Nanobody design against a Chromatiaceae DUF6883 protein

The target was a DUF6883 domain-containing protein from Chromatiaceae, possibly a single domain of the full protein.

Target sequence: MKIPNYSNAVVEARKVADYLLSLKHPEGESKARFFLGWGFSRRRWQLLASALTKHAEENDYSAAIQGKHGTKYVVVGSISAPKGTTPPIKTIWMVDDEEEYPRLITAYPES

Starting nanobody, 124 residues: QVQLVESGGGLVQAGGSLTLSCVASGRIDDIAAMGWFRQAPGKEREFVAAIRWFGVKTNYADSVKGRFTISRDDAKNTVYLQMNSLKPEETAVYYCAANEAFTVNGRESFYQYWGQGTQVTVSS

Folding the sequences together gives this model.
């Protein structure tokens, strides 16, 4: 099963450029070191956004976690990185109770 | 800081065709998608079509699928809407819009930048 409505998924520019690719973000710095090290960059943040949406399109979710305000979906699988590697990552998506589309919460290496 | 300018509107007979253009300028580095909305007299603005700047991904409202085609010219920072088999109920002001959310989702709240609109009138 893919996450619901994955074709309408949302990856916000600030989530990618200012969190997942930002060494200055206190919560995202460790994640940014991995994505930058794999060749992603803030100037071409759209490359990471594209890889993350493709990750959710191509892999089944491994968990669906019902919360107070919606359902979180966990997706595990490889992404294609600019340096030519295919590292395994985990992506977390939220579908709020009153919405019909998934939005990216975070992403990081699958250990 | 993004300016969107529409052109190509006008009067056309039912069953006819028209192409709209939208040129983006200014700080366009963060734009992830562009699209079209329309507002008929006395109605709420509704989604028509959107295209993502990276990767070939489009979305169309059900009412226009198969008749309208959205496309882009990256060199000119321009998006086109080819409208075929036009119906009188498609008379509206057509607005160009752009988002920073890397989505072709038709929800208006994702679009931060808007043009002034171009009138399309479809006569019976």
């Amino acid at each position: 099963m893919k996450i619901p409505n994955y074709s309408n998924a949302v990856v916000e520019a600030r989530k990618v450029a200012d969190y997942l690719l930002s060494l200055k973000h206190p919560e995202g710095e460790s994640k940014a070191r991995f994505f930058l090290g794999w060749g992603f960059s803030r100037r071409r943040w759209q490359l990471l956004a594209s890889a993350l949406t493709k990750h959710a399109e191509e892999n089944d979710y491994s968990a669906a976690i019902q919360g107070k305000h919606g359902t979180k979906y966990v997706v595990v699988g490889s992404i294609s990185a600019p340096k030519g590697t295919t590292p395994p990552i985990k992506t977390i998506w939220m579908v709020d109770d009153e919405e019909e589309y998934p939005r990216l919460i975070t992403a990081y290496p699958e250990s | 800081q993004v300016q969107l300018v529409e052109s190509g509107g006008g009067l056309v007979q039912a069953g006819g065709s028209l192409t709209l253009s939208c040129v983006a300028s200014g700080r366009i580095d963060d734009i992830a998608a562009m699209g079209w909305f329309r507002q008929a007299p006395g109605k709420e603005r509704e989604f028509v079509a959107a295209i993502r700047w990276f990767g070939v991904k489009t979305n169309y409202a059900d009412s226009v699928k198969g008749r309208f085609t959205i496309s882009r010219d990256d060199a000119k920072n321009t998006v086109y809407l080819q409208m075929n088999s036009l119906k009188p109920e498609e008379t509206a002001v057509y607005y160009c819009a752009a988002n920073e959310a890397f989505t072709v989702n038709g929800r208006e709240s994702f679009y931060q930048y808007w043009g002034q609109g171009t009138q399309v009138t479809v006569s019976s």

The site took in a target loop running from Ser7 to Glu12, helical residues from Ala13 to Asp18 and from Trp45 to Glu57, and loop residues Arg42 and Tyr101. Numbering is sequential along each chain and follows no antibody scheme. All structures and binding outcomes here were computed, and none was measured. Each trial modified the incumbent, the best design so far, and was compared with it.

Trial 1 combined R52W in CDR2 with N105R in CDR3 and gave a predicted loss. Binder Arg52 had only grazed target Thr53, and binder Asn105 had lain lightly against target Asn8 and Tyr101. Both replacements were bulkier, but the variant could not be placed reliably, so the cause remained unclear.

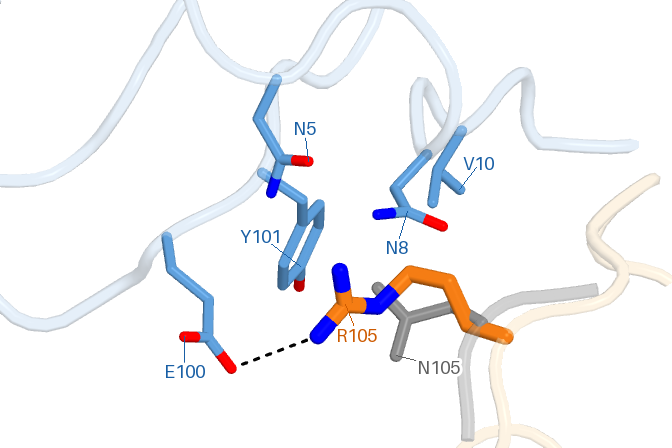
N105R near target Asn8, Val10 and Tyr101, with the old side chain gray, the new one orange and target residues blue. The close-ups each come from a single predicted structure, whose polar contacts are dashed; the description keeps to bonds found in a majority of the models.

Trial 2, A101I with F102D in CDR3, was computed to be strongly unfavorable. Binder Ala101 had formed a backbone hydrogen bond with target Val11, while binder Phe102 lay against target Val11, Trp45, Gln46, Ala49, Ser50 and Thr53. No dependable pose emerged. Burying aspartate on that partly nonpolar surface was probably costly, though A101I may have contributed.

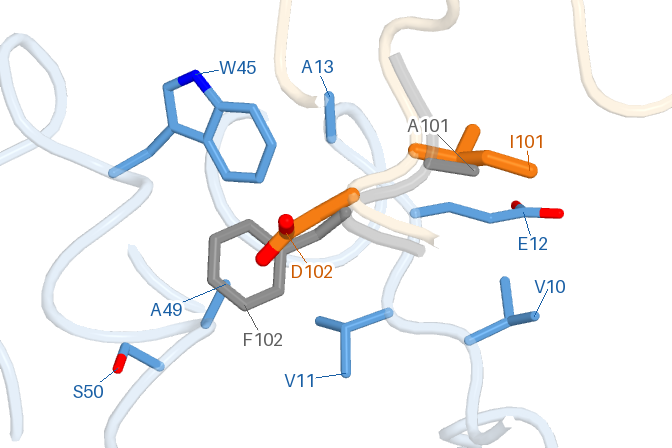
F102D and A101I, laid onto the earlier pose, with target Val11, Trp45 and Ala49.

Trial 3 paired E100V with F102V and was expected to reduce affinity sharply. Binder Glu100 had been hydrogen-bonded to target Ala13, backbone to backbone, and valine at 102 offered much less packing surface than phenylalanine. With the variant's placement uncertain, neither change could be singled out.

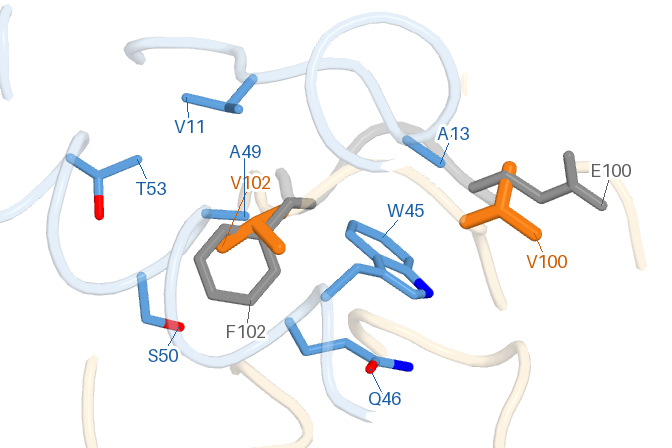
F102V and E100V with target Val11, Ala13 and Trp45.

In trial 4, F54L and F102E produced a large predicted loss. Binder Phe54, in CDR2, had rested on target Gln46 and Leu47. The new pose was again unreliable. Leucine preserved nonpolar character, so the acid at 102 was the likelier cause, although it was not tested alone.

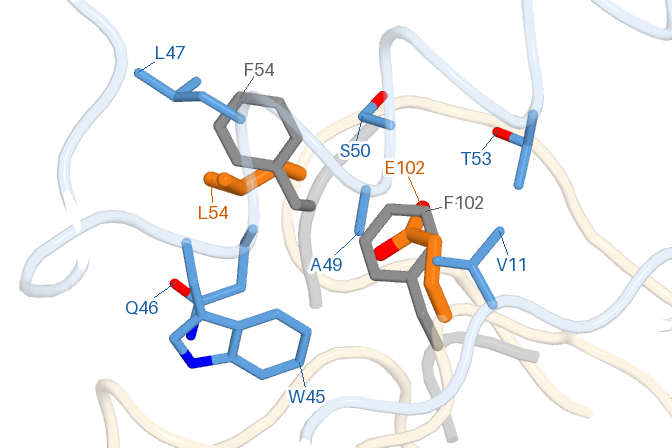
F102E and F54L with target Trp45, Gln46, Leu47 and Ser50.

Trial 5, F54R, was expected to be a weaker binder. It put a flexible, charged side chain where the binder's ring had covered target Gln46 and Leu47. The complex could not be modelled with confidence, but a charge plausibly made a poor partner for leucine.

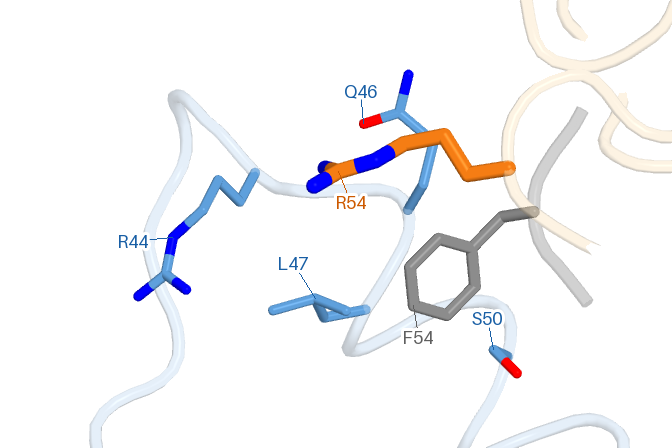
F54R with target Arg44, Gln46, Leu47 and Ser50.

Trial 6 joined D30L in CDR1 to F54L and was computed to be favorable. Binder Leu54 kept the packing against target Gln46 and Leu47 and added Ser50. Binder Leu30 brushed target Trp45, as the aspartate had, and also Gln46. A better fit at 54 or removal of the charge at 30 could have explained the result. Both changes entered the incumbent.

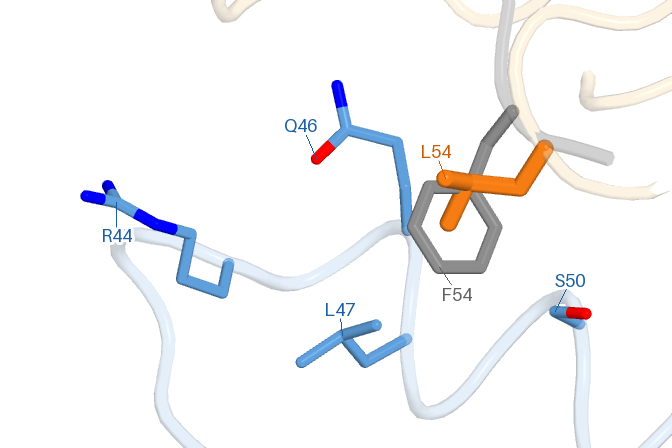
F54L with target Gln46, Leu47 and Ser50.

Trial 7, V104R in CDR3, brought a predicted gain and became the incumbent. The valine had scarcely reached target Ser7, whereas arginine lay along target Thr53 and Lys54 and formed a salt bridge with Glu57. The pose shifted as well. Binder Arg27 gained a salt bridge to target Asp18, while approaching the like charges of target Arg14 and Arg42. Binder Asp29 and Ala101 lost their hydrogen bonds to the target's Gln46 and Val11, and binder Arg107 its bridge to target Glu99. The new charge pairs apparently outweighed these costs.

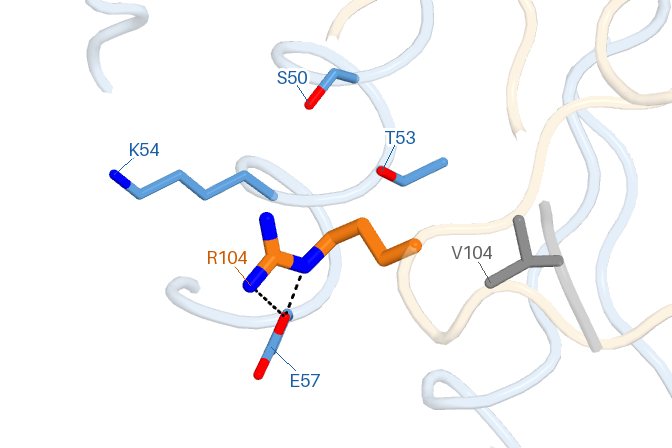
V104R with target Thr53, Lys54 and Glu57, the old binder laid onto the new pose.

Trial 8, L30I, was computed to be unfavorable. Binder Leu30 by now rested against target Ala13 and Arg14, and isoleucine did the same. The contacts did not explain the difference, though branching nearer the backbone may have suited CDR1 less well.

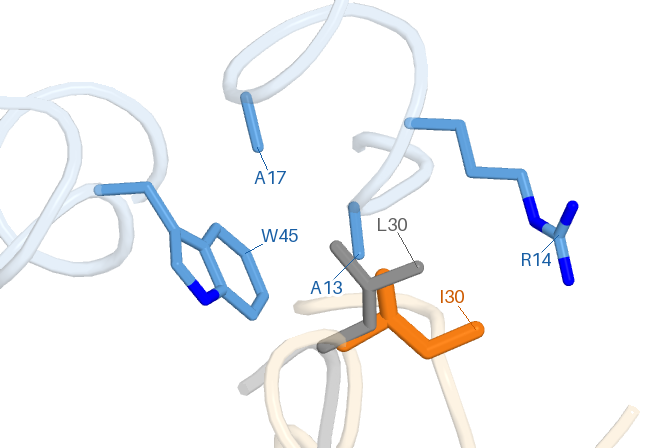
L30I with target Ala13, Arg14 and Trp45.

Trial 9 made F102V alone, and predicted affinity was essentially unchanged. Binder residue 102 now supplied the backbone hydrogen bond to target Val11. Valine retained it and the packing on target Trp45, Ala49 and Ser50, giving up Thr53. A small nonpolar group evidently sufficed in this setting, but the incumbent kept Phe102.

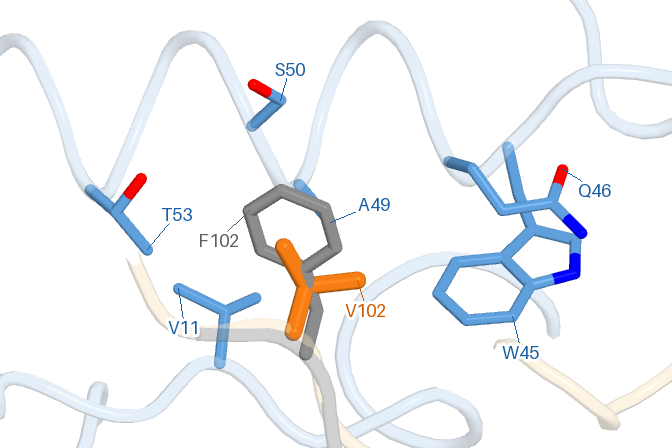
F102V with target Trp45, Ala49, Ser50 and Thr53.

Trial 10, F102Q, was expected to be a much weaker binder. Glutamine kept the backbone bond to target Val11 and the contact with Ala49, and hydrogen-bonded to Ser50, but no longer packed on Trp45 or Thr53. Binder Arg27 also lost its bridge to target Asp18. The new hydrogen bond probably could not repay the burial of a polar amide.

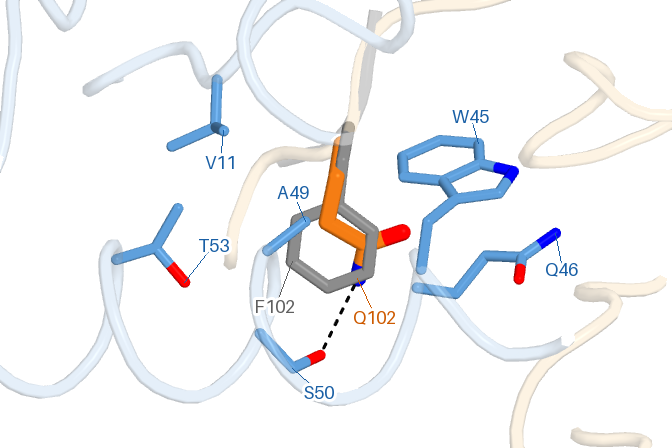
F102Q with target Trp45, Ala49 and Ser50.

With R104Y, trial 11 showed a large predicted loss. Tyrosine gave up the salt bridge to target Glu57 and the packing on Thr53 and Lys54, merely grazing Ser7. Binder Phe102 gained packing on target Val11, but binder Arg27 left target Asp18 and the nearby arginines. This suggested that Arg104 helped hold the wider binding arrangement.

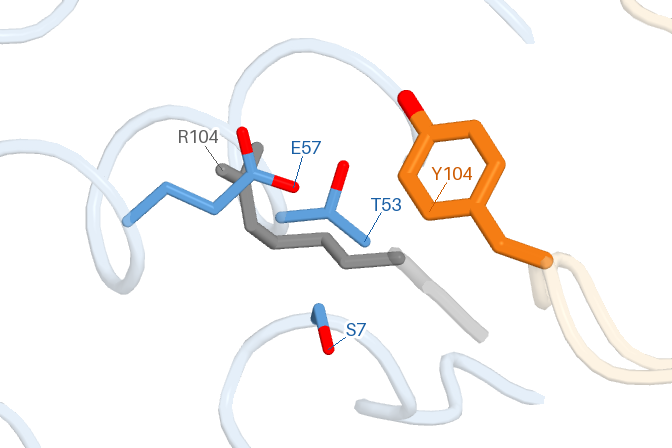
R104Y with target Ser7, Thr53 and Glu57, the old binder laid onto the new pose.

Trial 12, E100Y, was expected to enhance affinity and was carried forward. The binder's backbone bond to target Ala13 persisted, while a salt bridge to target Arg14 gave way to packing against that residue. An exposed salt bridge can be worth little, because both charges must shed water, which may be why a neutral side chain fared better.

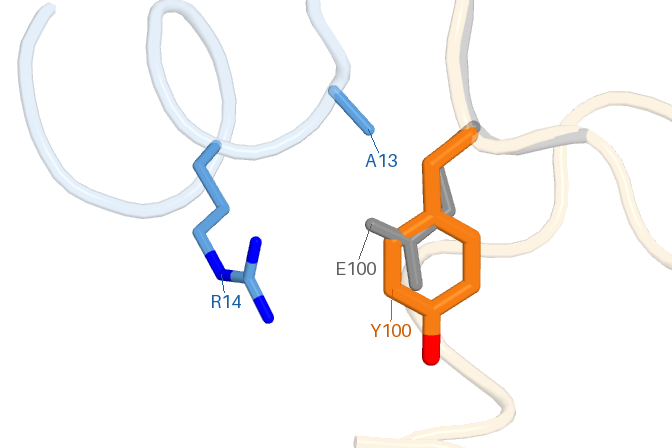
E100Y with target Ala13 and Arg14.

Trial 13 combined D29Q and I31S in CDR1 and was computed to be highly unfavorable. Both positions kept their backbone hydrogen bonds, 29 to target Trp45 and 31 to target Gln46. However, binder Leu30 came away from target Ala13 and Arg14, and binder Ala32 from Trp45, although binder Phe102 picked up Gln46. One or both original side chains may have supported the loop's shape.

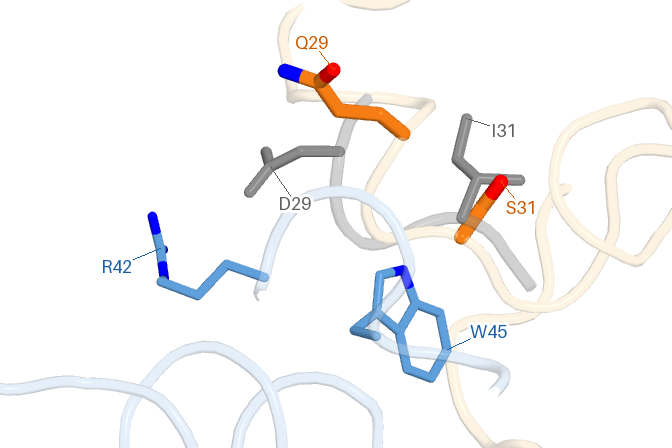
I31S and D29Q with target Arg42 and Trp45.

Trial 14, Y100V with G106L, gave a predicted gain, and both changes were retained. Binder Val100 kept the backbone bond to target Ala13 without packing on Arg14, and position 106 made no lasting target contact before or after. Binder Phe102 gained target Gln46, and binder Thr103 hydrogen-bonded to the backbone of target Ala9, while binder Arg107 left target Asn8. Either change might have settled CDR3 into a better shape. Valine at 100 had been part of the predicted loss in trial 3, but with different neighbors.

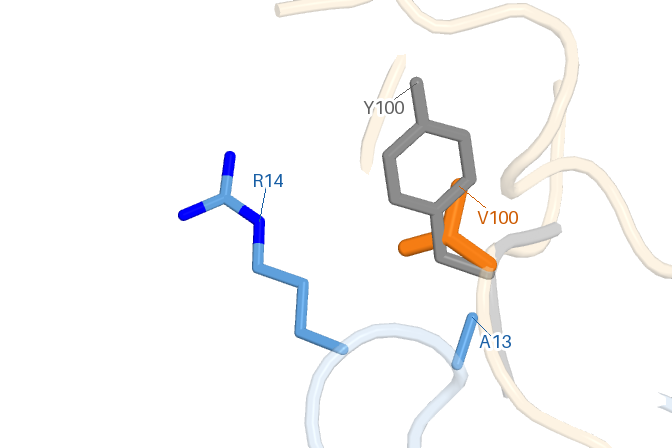
Y100V with target Ala13 and Arg14.

Trial 15, F110L in CDR3, was computed to be about neutral. The binder's phenylalanine had spanned target Val10 and Tyr101, and leucine reached only Tyr101. Binder Phe102 lost target Gln46, and binder Thr103 its bond to target Ala9. The ring seemed dispensable, but the incumbent stayed as it was.

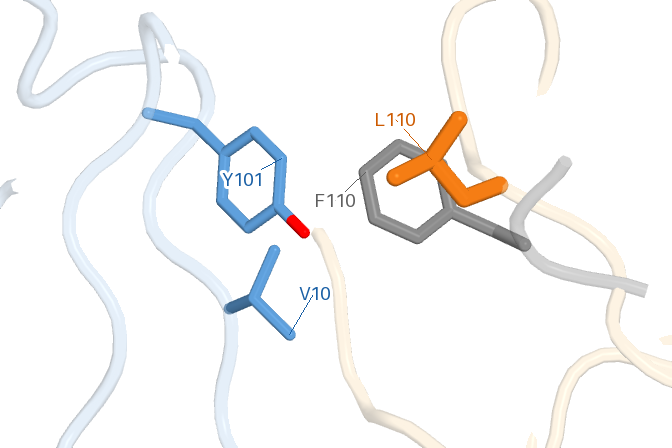
F110L with target Val10 and Tyr101.

Trial 16 paired F102V with R104Y and was expected to reduce affinity. Binder Val102 kept its backbone bond to target Val11 but packed only on Trp45 and Ala49. Binder Tyr104 skimmed target Ser7, Thr53 and Glu57 with no salt bridge. New packing by binder Leu54 on target Leu47, and binder Ala101 on target Glu12, evidently did not compensate. The earlier single changes pointed to R104Y as the main cost.

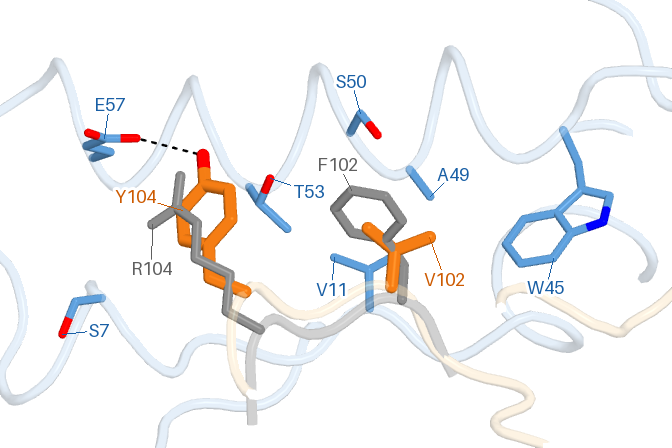
F102V and R104Y with target Trp45, Ala49 and Glu57.

In trial 17, F102W made little predicted difference and was not adopted. Tryptophan held the backbone bond to target Val11 and covered Gln46, Ala49, Ser50 and Thr53, but lost Trp45. The bond from binder Thr103 to target Ala9 also disappeared. Extra bulk appeared to be tolerated without adding anything.

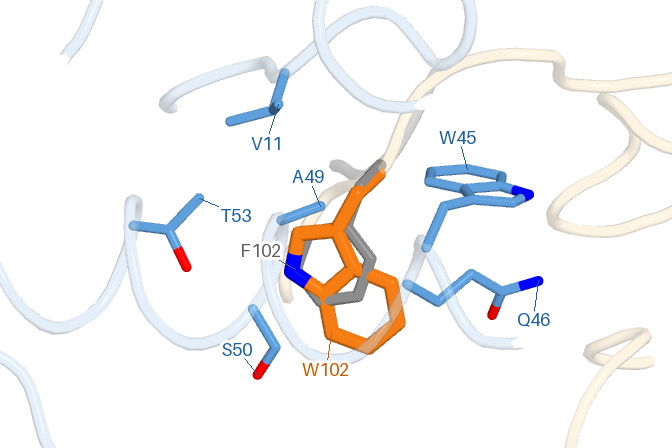
F102W with target Trp45, Gln46, Ala49 and Thr53.

Trial 18 combined F102V and F110L, was expected to be a stronger binder, and became the incumbent. Binder Val102 kept its backbone bond to target Val11 and packed on Trp45, Ala49 and Ser50, releasing Gln46 and Thr53. Binder Leu110 held target Val10 but not Tyr101. Binder Leu54 gained target Leu47, and binder Asn105 hydrogen-bonded to the backbone of target Ser7. Each change had been neutral alone, F102V on an earlier incumbent, so the two smaller side chains may together have let the loops seat better.

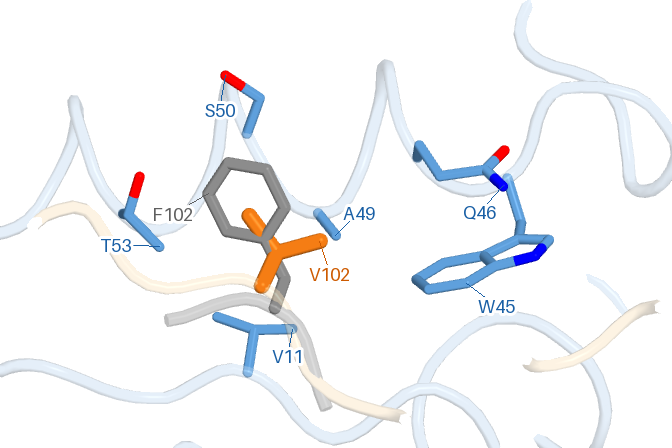
F102V with target Val11, Trp45, Ala49 and Ser50.

Trial 19, N105V, resulted in a predicted loss. Binder Asn105 had hydrogen-bonded to target Asn8 and the backbone of Ser7. Valine packed against target Asn8 and Tyr101 instead, and its lack of a polar group probably left those hydrogen-bonding partners less well satisfied.

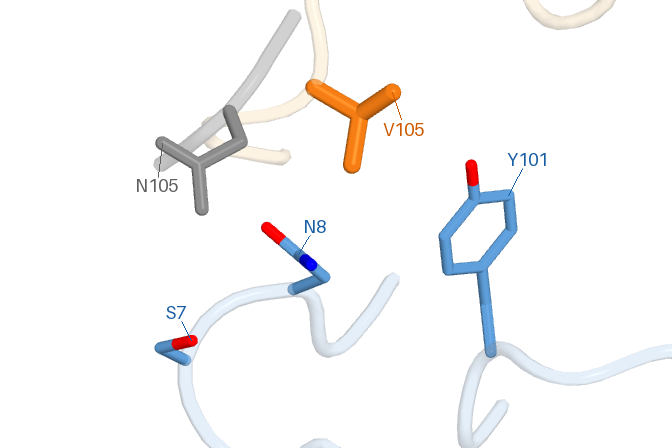
N105V with target Ser7, Asn8 and Tyr101.

The best design overall came from trial 18 and carried D30L, F54L, E100V, F102V, V104R, G106L and F110L. It was expected to be a much stronger binder than the start, and its interface was modelled with confidence.

Final sequence: QVQLVESGGGLVQAGGSLTLSCVASGRIDLIAAMGWFRQAPGKEREFVAAIRWLGVKTNYADSVKGRFTISRDDAKNTVYLQMNSLKPEETAVYYCAANVAVTRNLRESLYQYWGQGTQVTVSS

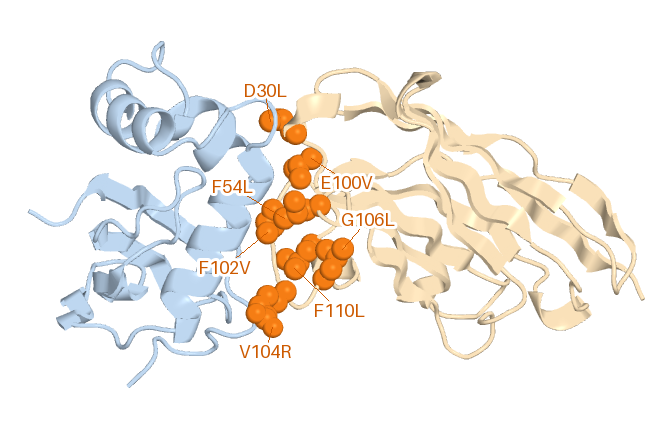
The final complex, with the target pale blue, the binder pale orange and side chains that differ from the start as orange spheres.

Overall, the predictions favored a CDR3 that followed the target's Ser7 to Ala13 stretch through hydrogen bonds: binder Val100 and Val102 to the backbone of Ala13 and Val11, Thr103 to that of Ala9, and Asn105 to Ser7 and Asn8. Binder position 102 suited a hydrophobic side chain facing target Trp45, Ala49 and Ser50, with valine sufficient once Leu30, Leu54 and Arg104 were present. Binder Arg104 supplied the positive charge opposite target Glu57, and binder Arg27 paired with target Asp18. The best design also placed leucines at binder position 30 against target Ala13 and Arg14, at 54 against Gln46 and Leu47, and at 110 against Val10. The predictions argued against polar or acidic residues at binder position 102, arginine at 54, tyrosine at 104, isoleucine at 30, valine at 105, and replacing Asp29 and Ile31 together.